The target was UPF0146 protein SAMN04488065_1324 from Halobacteria.

Target sequence, whose residues are cited without a prefix: MTAPRTDLADRLAAYDRLLEVGVGHRPEVAAALADAGATVTAIDVVDATVPDGVEFVRDDVVARRDAIEGGASPPEHYRVDAVYGLNLPAELQRPVLDVARAVGADFLFTTLGFEEPVVPVERESVGRETLYVARSR

Starting antibody Fv, with heavy (H:) and light (L:) chains each numbered sequentially: VH: QVQLVQSGAEVKKPGASVKVSCKAFGPISWYDAIHWVRQAPGQGLEWVGWISPGAGKTNYAQKFQGRVTMTRDTSISTAYMELSRLRSDDTAVYYCARVSYYDGGMDIWGQGTMVTVSS VL: DIQMTQSPSSVSASVGDRVTIACRASESVDAYYNWYQQRPGKAPQLLIYAADDLHSGVPSRFSGSGSGTDFTLTINSLQPEDFATYYCQQQYNGSITFGGGTKLEIK

Computed backbone of the complex, before any changes:
Amino acid sequence: MTAPRTDLADRLAAYDRLLEVGVGHRPEVAAALADAGATVTAIDVVDATVPDGVEFVRDDVVARRDAIEGGASPPEHYRVDAVYGLNLPAELQRPVLDVARAVGADFLFTTLGFEEPVVPVERESVGRETLYVARSR
Amino acid sequence: QVQLVQSGAEVKKPGASVKVSCKAFGPISWYDAIHWVRQAPGQGLEWVGWISPGAGKTNYAQKFQGRVTMTRDTSISTAYMELSRLRSDDTAVYYCARVSYYDGGMDIWGQGTMVTVSS
Amino acid sequence: DIQMTQSPSSVSASVGDRVTIACRASESVDAYYNWYQQRPGKAPQLLIYAADDLHSGVPSRFSGSGSGTDFTLTINSLQPEDFATYYCQQQYNGSITFGGGTKLEIK
Repeated sequence: MTAPRTDLADRLAAYDRLLEVGVGHRPEVAAALADAGATVTAIDVVDATVPDGVEFVRDDVVARRDAIEGGASPPEHYRVDAVYGLNLPAELQRPVLDVARAVGADFLFTTLGFEEPVVPVERESVGRETLYVARSR
Repeated sequence: QVQLVQSGAEVKKPGASVKVSCKAFGPISWYDAIHWVRQAPGQGLEWVGWISPGAGKTNYAQKFQGRVTMTRDTSISTAYMELSRLRSDDTAVYYCARVSYYDGGMDIWGQGTMVTVSS
Repeated sequence: DIQMTQSPSSVSASVGDRVTIACRASESVDAYYNWYQQRPGKAPQLLIYAADDLHSGVPSRFSGSGSGTDFTLTINSLQPEDFATYYCQQQYNGSITFGGGTKLEIK
């Protein structure tokens, strides 16, 4: 059974390799990306079930950012074209941006709306949502 | 399963301050924000502000900027809202509410704390 | 601040009726809005989040629709427990405001 398409999945399908931070309640986005042929890895600090075709790795992106700043090499699943987060808490925006910059990836995220972005971003309307974009270049 | 229990009713004079507590019972996520919403007698809902549970970041409605302070003591799972320089139009029921990062809505509410400001 | 204008301010209806409550934002809020029910003397309760997603335990007779600036809450086949005050609430771009409320009264 194929996953339903979403406007976010269509937008993110511009990338070949993606890392999802915080496996959320919207698994349809990752599923649609995988169905479209993208390589998608999802991370979270807790174990989570992910759609077929999506790889899951238990990881703490804040701890990972700190390790990379301290000189560690990023793991292979961080070597992506884009890092994205759906309903990303404001506290994670800077750490995830730092990781994305360290690996040369674009950073894209949505919020629940009541938190303003705390990092420099461009804003895009995607369907009925706001997508915030921080490009690597 | 999550419950929010607020401190009891308060009666204050104009110019005083009030501090309302909101204690969480049950599992609450590191990402769950606590919002404060008030309702004057016979009136609608008015948002006051929120505090993030992790970093303690706050955001206040412009109307309350400079008069409200929101804090949290994570060791006892309690959030606080302090409103200073009270005036009669601050008389209201003050609610705390959890916003789950999953839903985005205020899905769990405290019972409310009546704050009466009278001379 | 984004203003939320809610209409009507009150409505009388009978059990079994269909009721539609409207909310308008002064600027687009995309899908960043919710609906709440408040019974007299009680705290509000979440009905619908993210425009049209039903909160856990909410009966399917409730639905949300619309986008951008114009939204509706529809209650199909009113039940006695549905007589309450209803609020829309937006949370777009760091802003949070509630509509003025719609009191639904039994006829």

All structures and shifts in binding were computed, and none was checked by experiment.

Introduced into the starting design, which served as the first template, H:V99D+H:Y102F severely compromised predicted affinity. In CDR-H3, H:V99 had packed against the target's F114, while H:Y102 had only grazed H25 and N87. The variant could not be placed reliably on the target. Burying a carboxylate beside a phenyl ring was a plausible cause, although the two replacements were not separated.

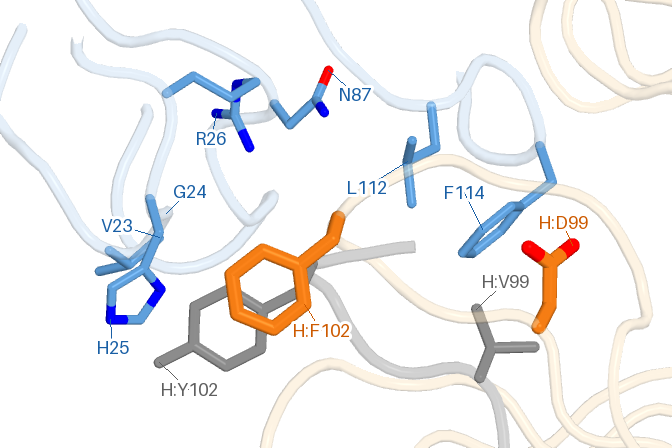
H:V99D+H:Y102F near H25, N87 and F114, with old side chains gray, new ones orange and target residues blue. The close-ups each come from a single predicted structure, whose polar contacts are dashed; the text goes by what most predictions agree on, which may be fewer bonds.

Where L:Y32W+L:G94A was made, modelled affinity fell steeply. L:Y32 in CDR-L1 had rested against L112, G113 and E129 and hydrogen-bonded to the T130 backbone, while L:G94 in CDR-L3 had shared a main-chain hydrogen bond with G113. No dependable binding geometry emerged. Both replacements added bulk close to the target backbone, and either might have spoiled the fit.

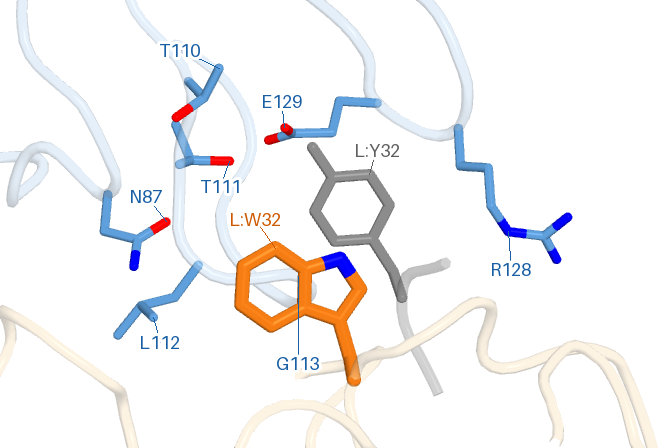
L:Y32W beside L112, G113, R128 and E129.

For L:D30N, the prediction was essentially no change from the template. Asparagine reproduced both contacts of this CDR-L1 aspartate, packing against R128 and hydrogen-bonding to T130. The negative charge therefore seemed to contribute little, despite the nearby arginine.

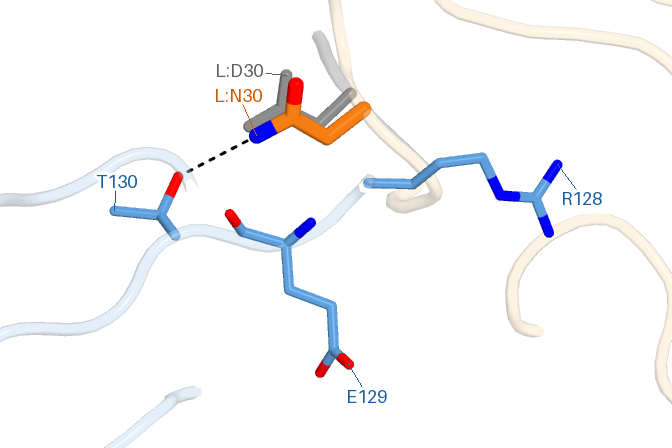
L:D30N with R128, E129 and T130.

With L:Y92H+L:N93Q in place, the binder was predicted to roughly match the template. Histidine, like tyrosine, only skimmed the target from CDR-L3. Glutamine kept the main-chain bond to G113 but lost the hydrogen bond to R123, while H:Y102 gained a backbone bond to N87. These differences were apparently minor or offsetting.

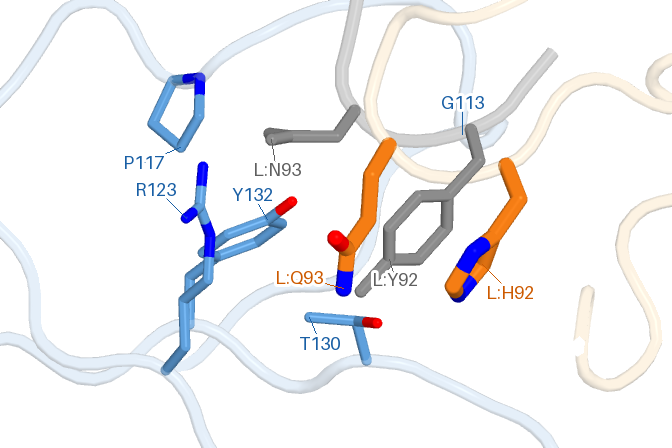
L:Y92H+L:N93Q near G113, R123 and T130.

The H:Y102P variant's computed grip was about as tight as before. Proline packed against H25 and bonded through its backbone to N87, two residues that tyrosine had scarcely reached, but L:N93 lost its bond to R123. The starting design remained the template.

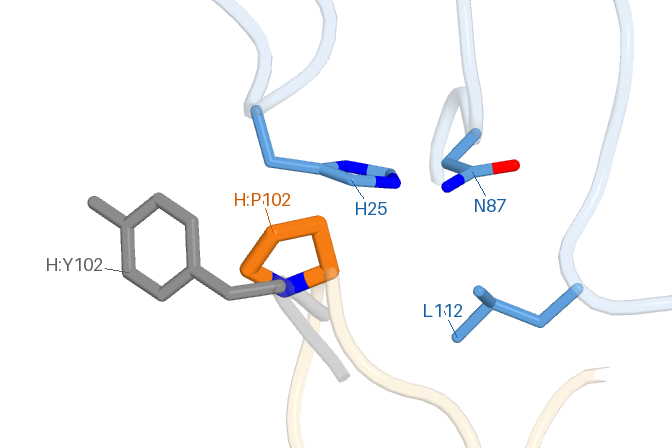
H:Y102P with H25, N87 and L112.

With the template as the baseline, H:Y101R+H:Y102G raised predicted affinity, and the pair was carried forward. H:Y101 in CDR-H3 had merely brushed N87 and L112. Arginine packed against H25, P89 and L112, hydrogen-bonded to the N87 and L88 backbones, and formed a salt bridge with E115, while its own backbone also bonded to N87. Glycine remained marginal. Elsewhere, H:Y31 gained contact with E91 and H:K57 with A90, and L:N93 released R123. A long cation able to reach both backbone carbonyls and a carboxylate offered an attractive explanation, but glycine's flexibility could also have helped.

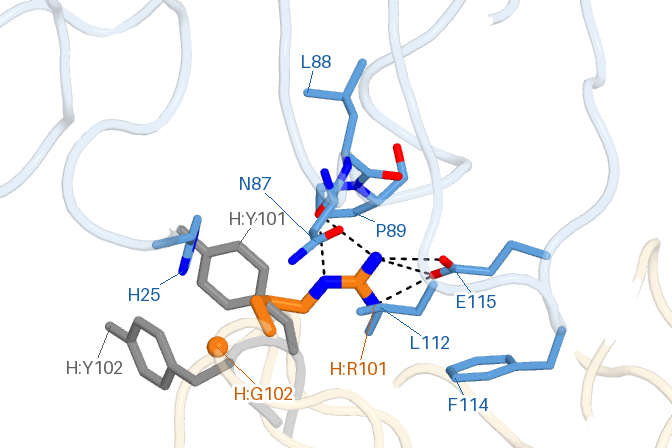
H:Y101R+H:Y102G among H25, N87, L88, P89 and E115.

Introduced into this new template, H:A55Y+L:A50K gave a lower predicted affinity. In CDR-H2, tyrosine lay against E91 as alanine had, finding no additional partner. In CDR-L2, an alanine at the fringe of R128 became a lysine close to R26. Repulsion between the positive charges may have contributed, and H:R101 also lost its bond to the L88 backbone.

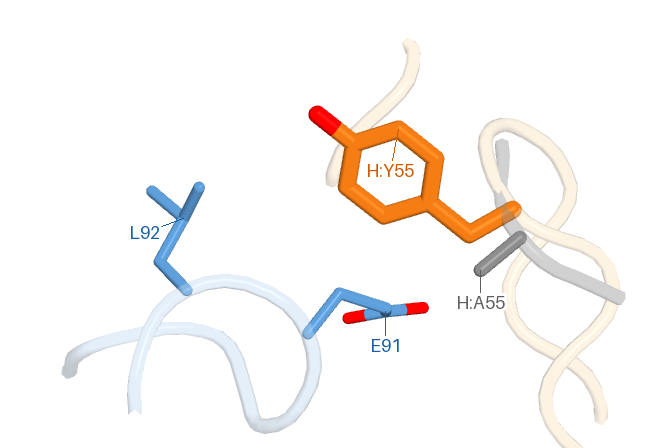
H:A55Y beside E91 and L92.

Where L:Y32M was made, computed affinity declined. Methionine preserved the packing against L112 and G113 but gave up the E129 contact and the hydrogen bond to the T130 backbone. The bond from H:R101 to L88 also disappeared. A flexible hydrophobic chain seemed to supply only part of what the phenol ring had offered.

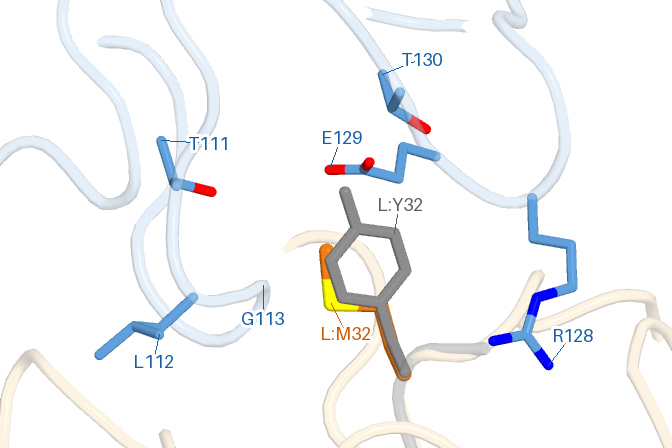
L:Y32M near L112, G113, E129 and T130.

For H:Y31L+L:G94K, the prediction was a regression from the template. H:Y31 in CDR-H1 had covered P89, E91 and L92, whereas leucine reached only P89. Lysine lay against E116, but both its position and L:N93 lost their main-chain bonds to G113. H:A55 gained a backbone bond to E91, while H:K57 parted from A90 and H:R101 from L88. Reduced aromatic coverage and disturbed backbone pairing were both credible causes.

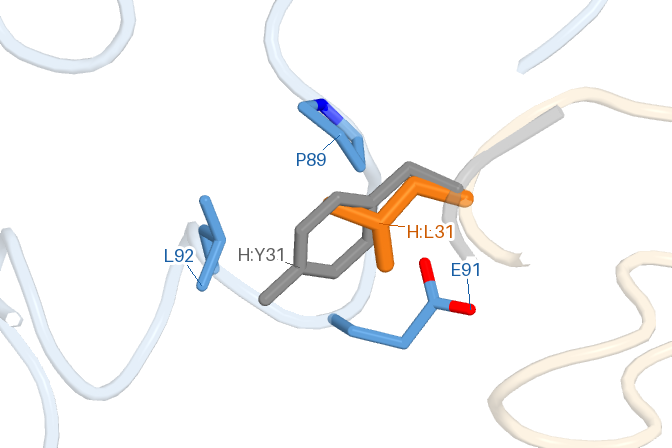
H:Y31L with P89, E91 and L92.

With L:Y32A in place, the binder was predicted to underperform the template by a wide margin. Alanine held no lasting contact where tyrosine had engaged L112, G113, E129 and T130, and H:R101 again lost L88. The order of tyrosine, methionine and alanine suggested that filling this site mattered, and that the ring and hydroxyl added something beyond simple hydrophobic bulk.

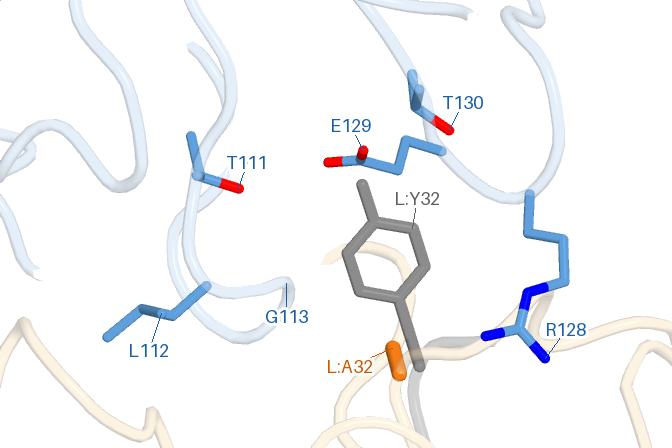
L:Y32A near L112, G113, E129 and T130.

The L:Y92E variant's modelled grip was looser than before. In this template L:Y92 hydrogen-bonded to R123, and glutamate turned that contact into a salt bridge, while the bond from H:R101 to L88 was lost once more. Stripping water from a carboxylate is costly, and the new ion pair may not have repaid that cost.

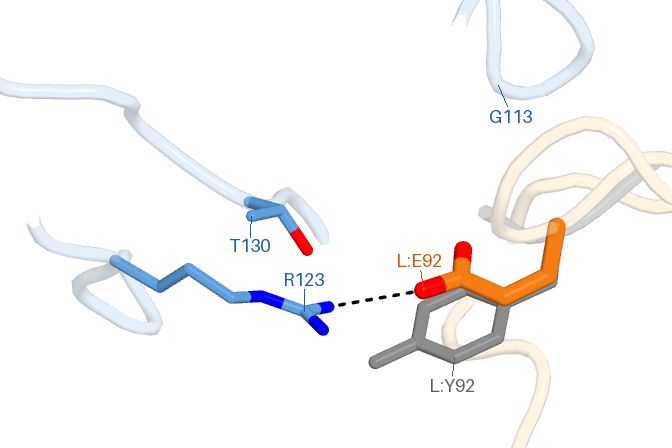
L:Y92E beside G113, R123 and T130.

Relative to the template, L:D30G raised predicted affinity and was retained. Aspartate had packed against R128, which glycine hardly touched, and L:N93 recovered its hydrogen bond to R123. The local contacts did not explain the gain, although glycine might have let the light-chain loops settle more favorably.

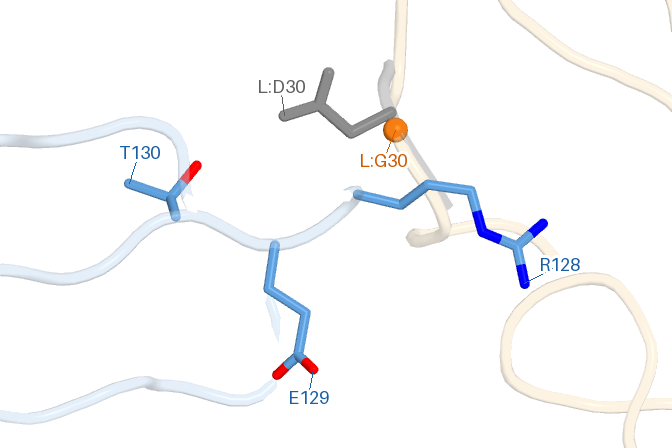
L:D30G with R128, E129 and T130.

Introduced into the updated template, H:P53A left predicted affinity largely conserved and was not adopted. Neither residue made a persistent target contact from this CDR-H2 position. Neighboring H:S52 lost its hydrogen bond to E91, apparently at little cost.

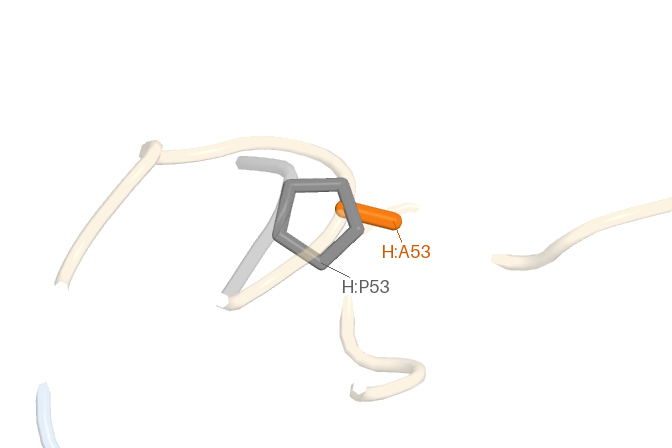
H:P53A, with no target residue near enough to be shown.

Where H:S52K+H:G102Y was made, modelled affinity climbed, and the variant became the template. Serine had offered a hydrogen bond to E91, whereas lysine formed salt bridges with E91 and E115 and lay against F114. The restored tyrosine went well beyond glycine's glancing contacts, packing against G24, H25 and D44, hydrogen-bonding to D44, and bonding through its backbone to R26 and N87. H:D103 gained a hydrogen bond to H25 and a salt bridge with R26, while H:A55 left E91 and the H:R101 backbone released N87.

Either replacement could have driven the gain. The same tyrosine had been almost idle in the starting design, which suggested that its role depended on the surrounding residues.

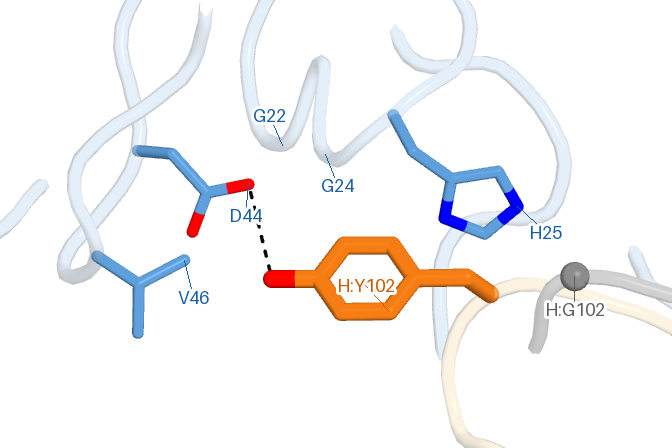
H:G102Y among G22, G24, H25, D44 and V46.

For H:W50F+L:I96W, the computed result was a step down from the template. Both positions, in CDR-H2 and CDR-L3 respectively, still touched F114, but phenylalanine lacked the contact that H:W50 had made with E115. H:A33, H:H35 and H:K52 all lost their packing against F114. Moving bulk from one chain to the other probably distorted the pocket they shared around that ring.

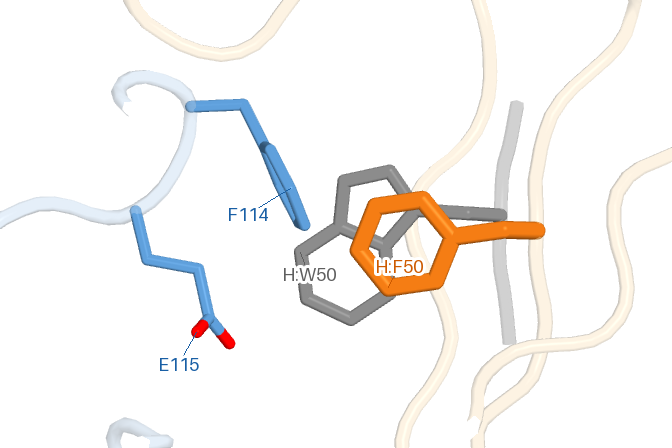
H:W50F beside F114 and E115.

With H:Y102E+H:D103N in place, the binder was expected to bind less well than the template. Neither new residue kept a stable target contact, so their links to G24, H25, R26, D44 and N87 vanished. H:K52 shifted its packing from F114 to E115, H:W50 bonded to the F114 backbone, and H:R101 met L112. These adjustments apparently could not offset the disengagement of this part of CDR-H3.

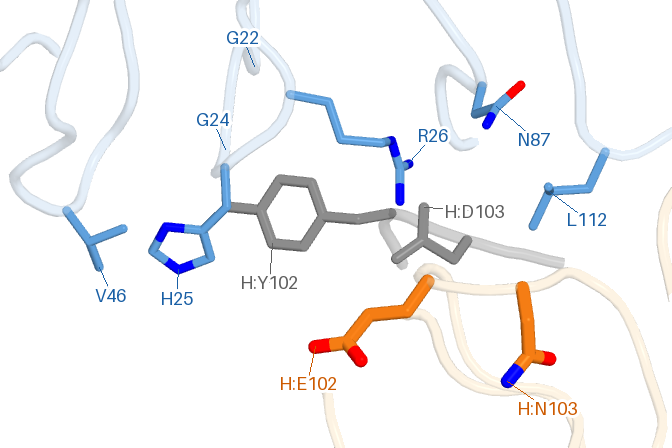
H:Y102E+H:D103N near G24, H25, R26 and N87.

The H:Y102E+L:D53Y variant's predicted grip was weaker than the template's. Glutamate packed against H25 and paired with R26, but lacked tyrosine's contacts with G24, D44 and N87. In CDR-L2, L:D53 had touched M1 and bonded to its backbone, whereas tyrosine lay against P4. H:D103 also lost its bond to H25, and H:K52 again shifted from F114 to E115. A salt bridge seemed a poor substitute for the broad fit of H:Y102, though the light-chain replacement could have shared the blame.

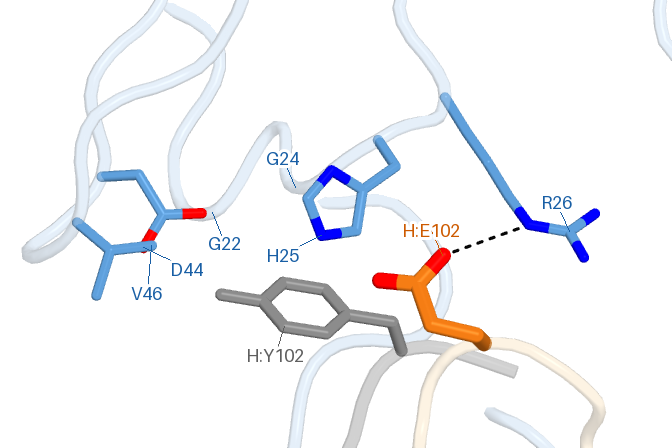
H:Y102E with G24, H25, R26 and D44.

The best design overall differed from the start by H:S52K+H:Y101R+L:D30G, with H:Y102 back in its original form. It was predicted to bind far better than the start, through a confidently modelled interface.

Final sequence: VH: QVQLVQSGAEVKKPGASVKVSCKAFGPISWYDAIHWVRQAPGQGLEWVGWIKPGAGKTNYAQKFQGRVTMTRDTSISTAYMELSRLRSDDTAVYYCARVSRYDGGMDIWGQGTMVTVSS VL: DIQMTQSPSSVSASVGDRVTIACRASESVGAYYNWYQQRPGKAPQLLIYAADDLHSGVPSRFSGSGSGTDFTLTINSLQPEDFATYYCQQQYNGSITFGGGTKLEIK

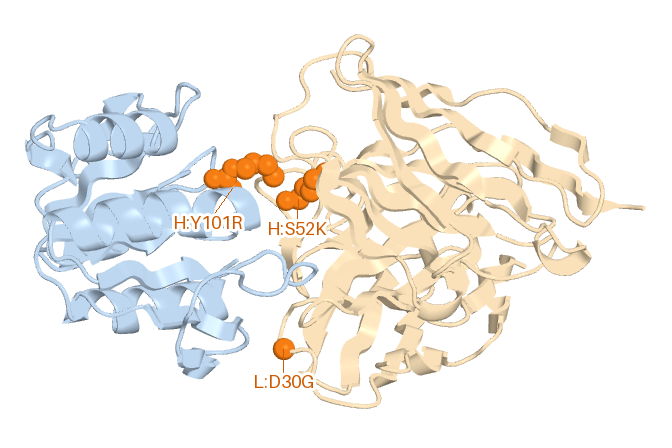
The final complex, with the target pale blue, the binder pale orange and side chains that differ from the start as orange spheres.

Taken together, the predictions favored a binder that enclosed the target's F114 in a largely nonpolar pocket built from H:A33, H:H35, H:W50, H:V99, L:Q91 and L:I96. Beside it they favored long cationic side chains, with H:K52 bridging E91 and E115 and H:R101 reaching the N87 backbone. Tyrosines covered the flanking surfaces: H:Y31 over P89, E91 and L92, H:Y102 against G24, H25 and D44, and L:Y32 across L112, G113 and E129 with a bond to T130. H:D103 supplied an acidic partner for R26, while L:N93 and L:G94 paired with the G113 backbone. The preferences for L:Y32, for glycine over aspartate at L:30 and for tyrosine over glutamate at L:92 rested on single replacements, and the others on paired replacements or contacts alone.

The predictions argued against trimming L:Y32 and, less directly, against placing an acid in the F114 pocket, redistributing the bulk of its walls, enlarging L:G94 or bringing a positive charge near R26. They also disfavored variants that traded an engaged tyrosine for glutamate, even where a salt bridge formed in return.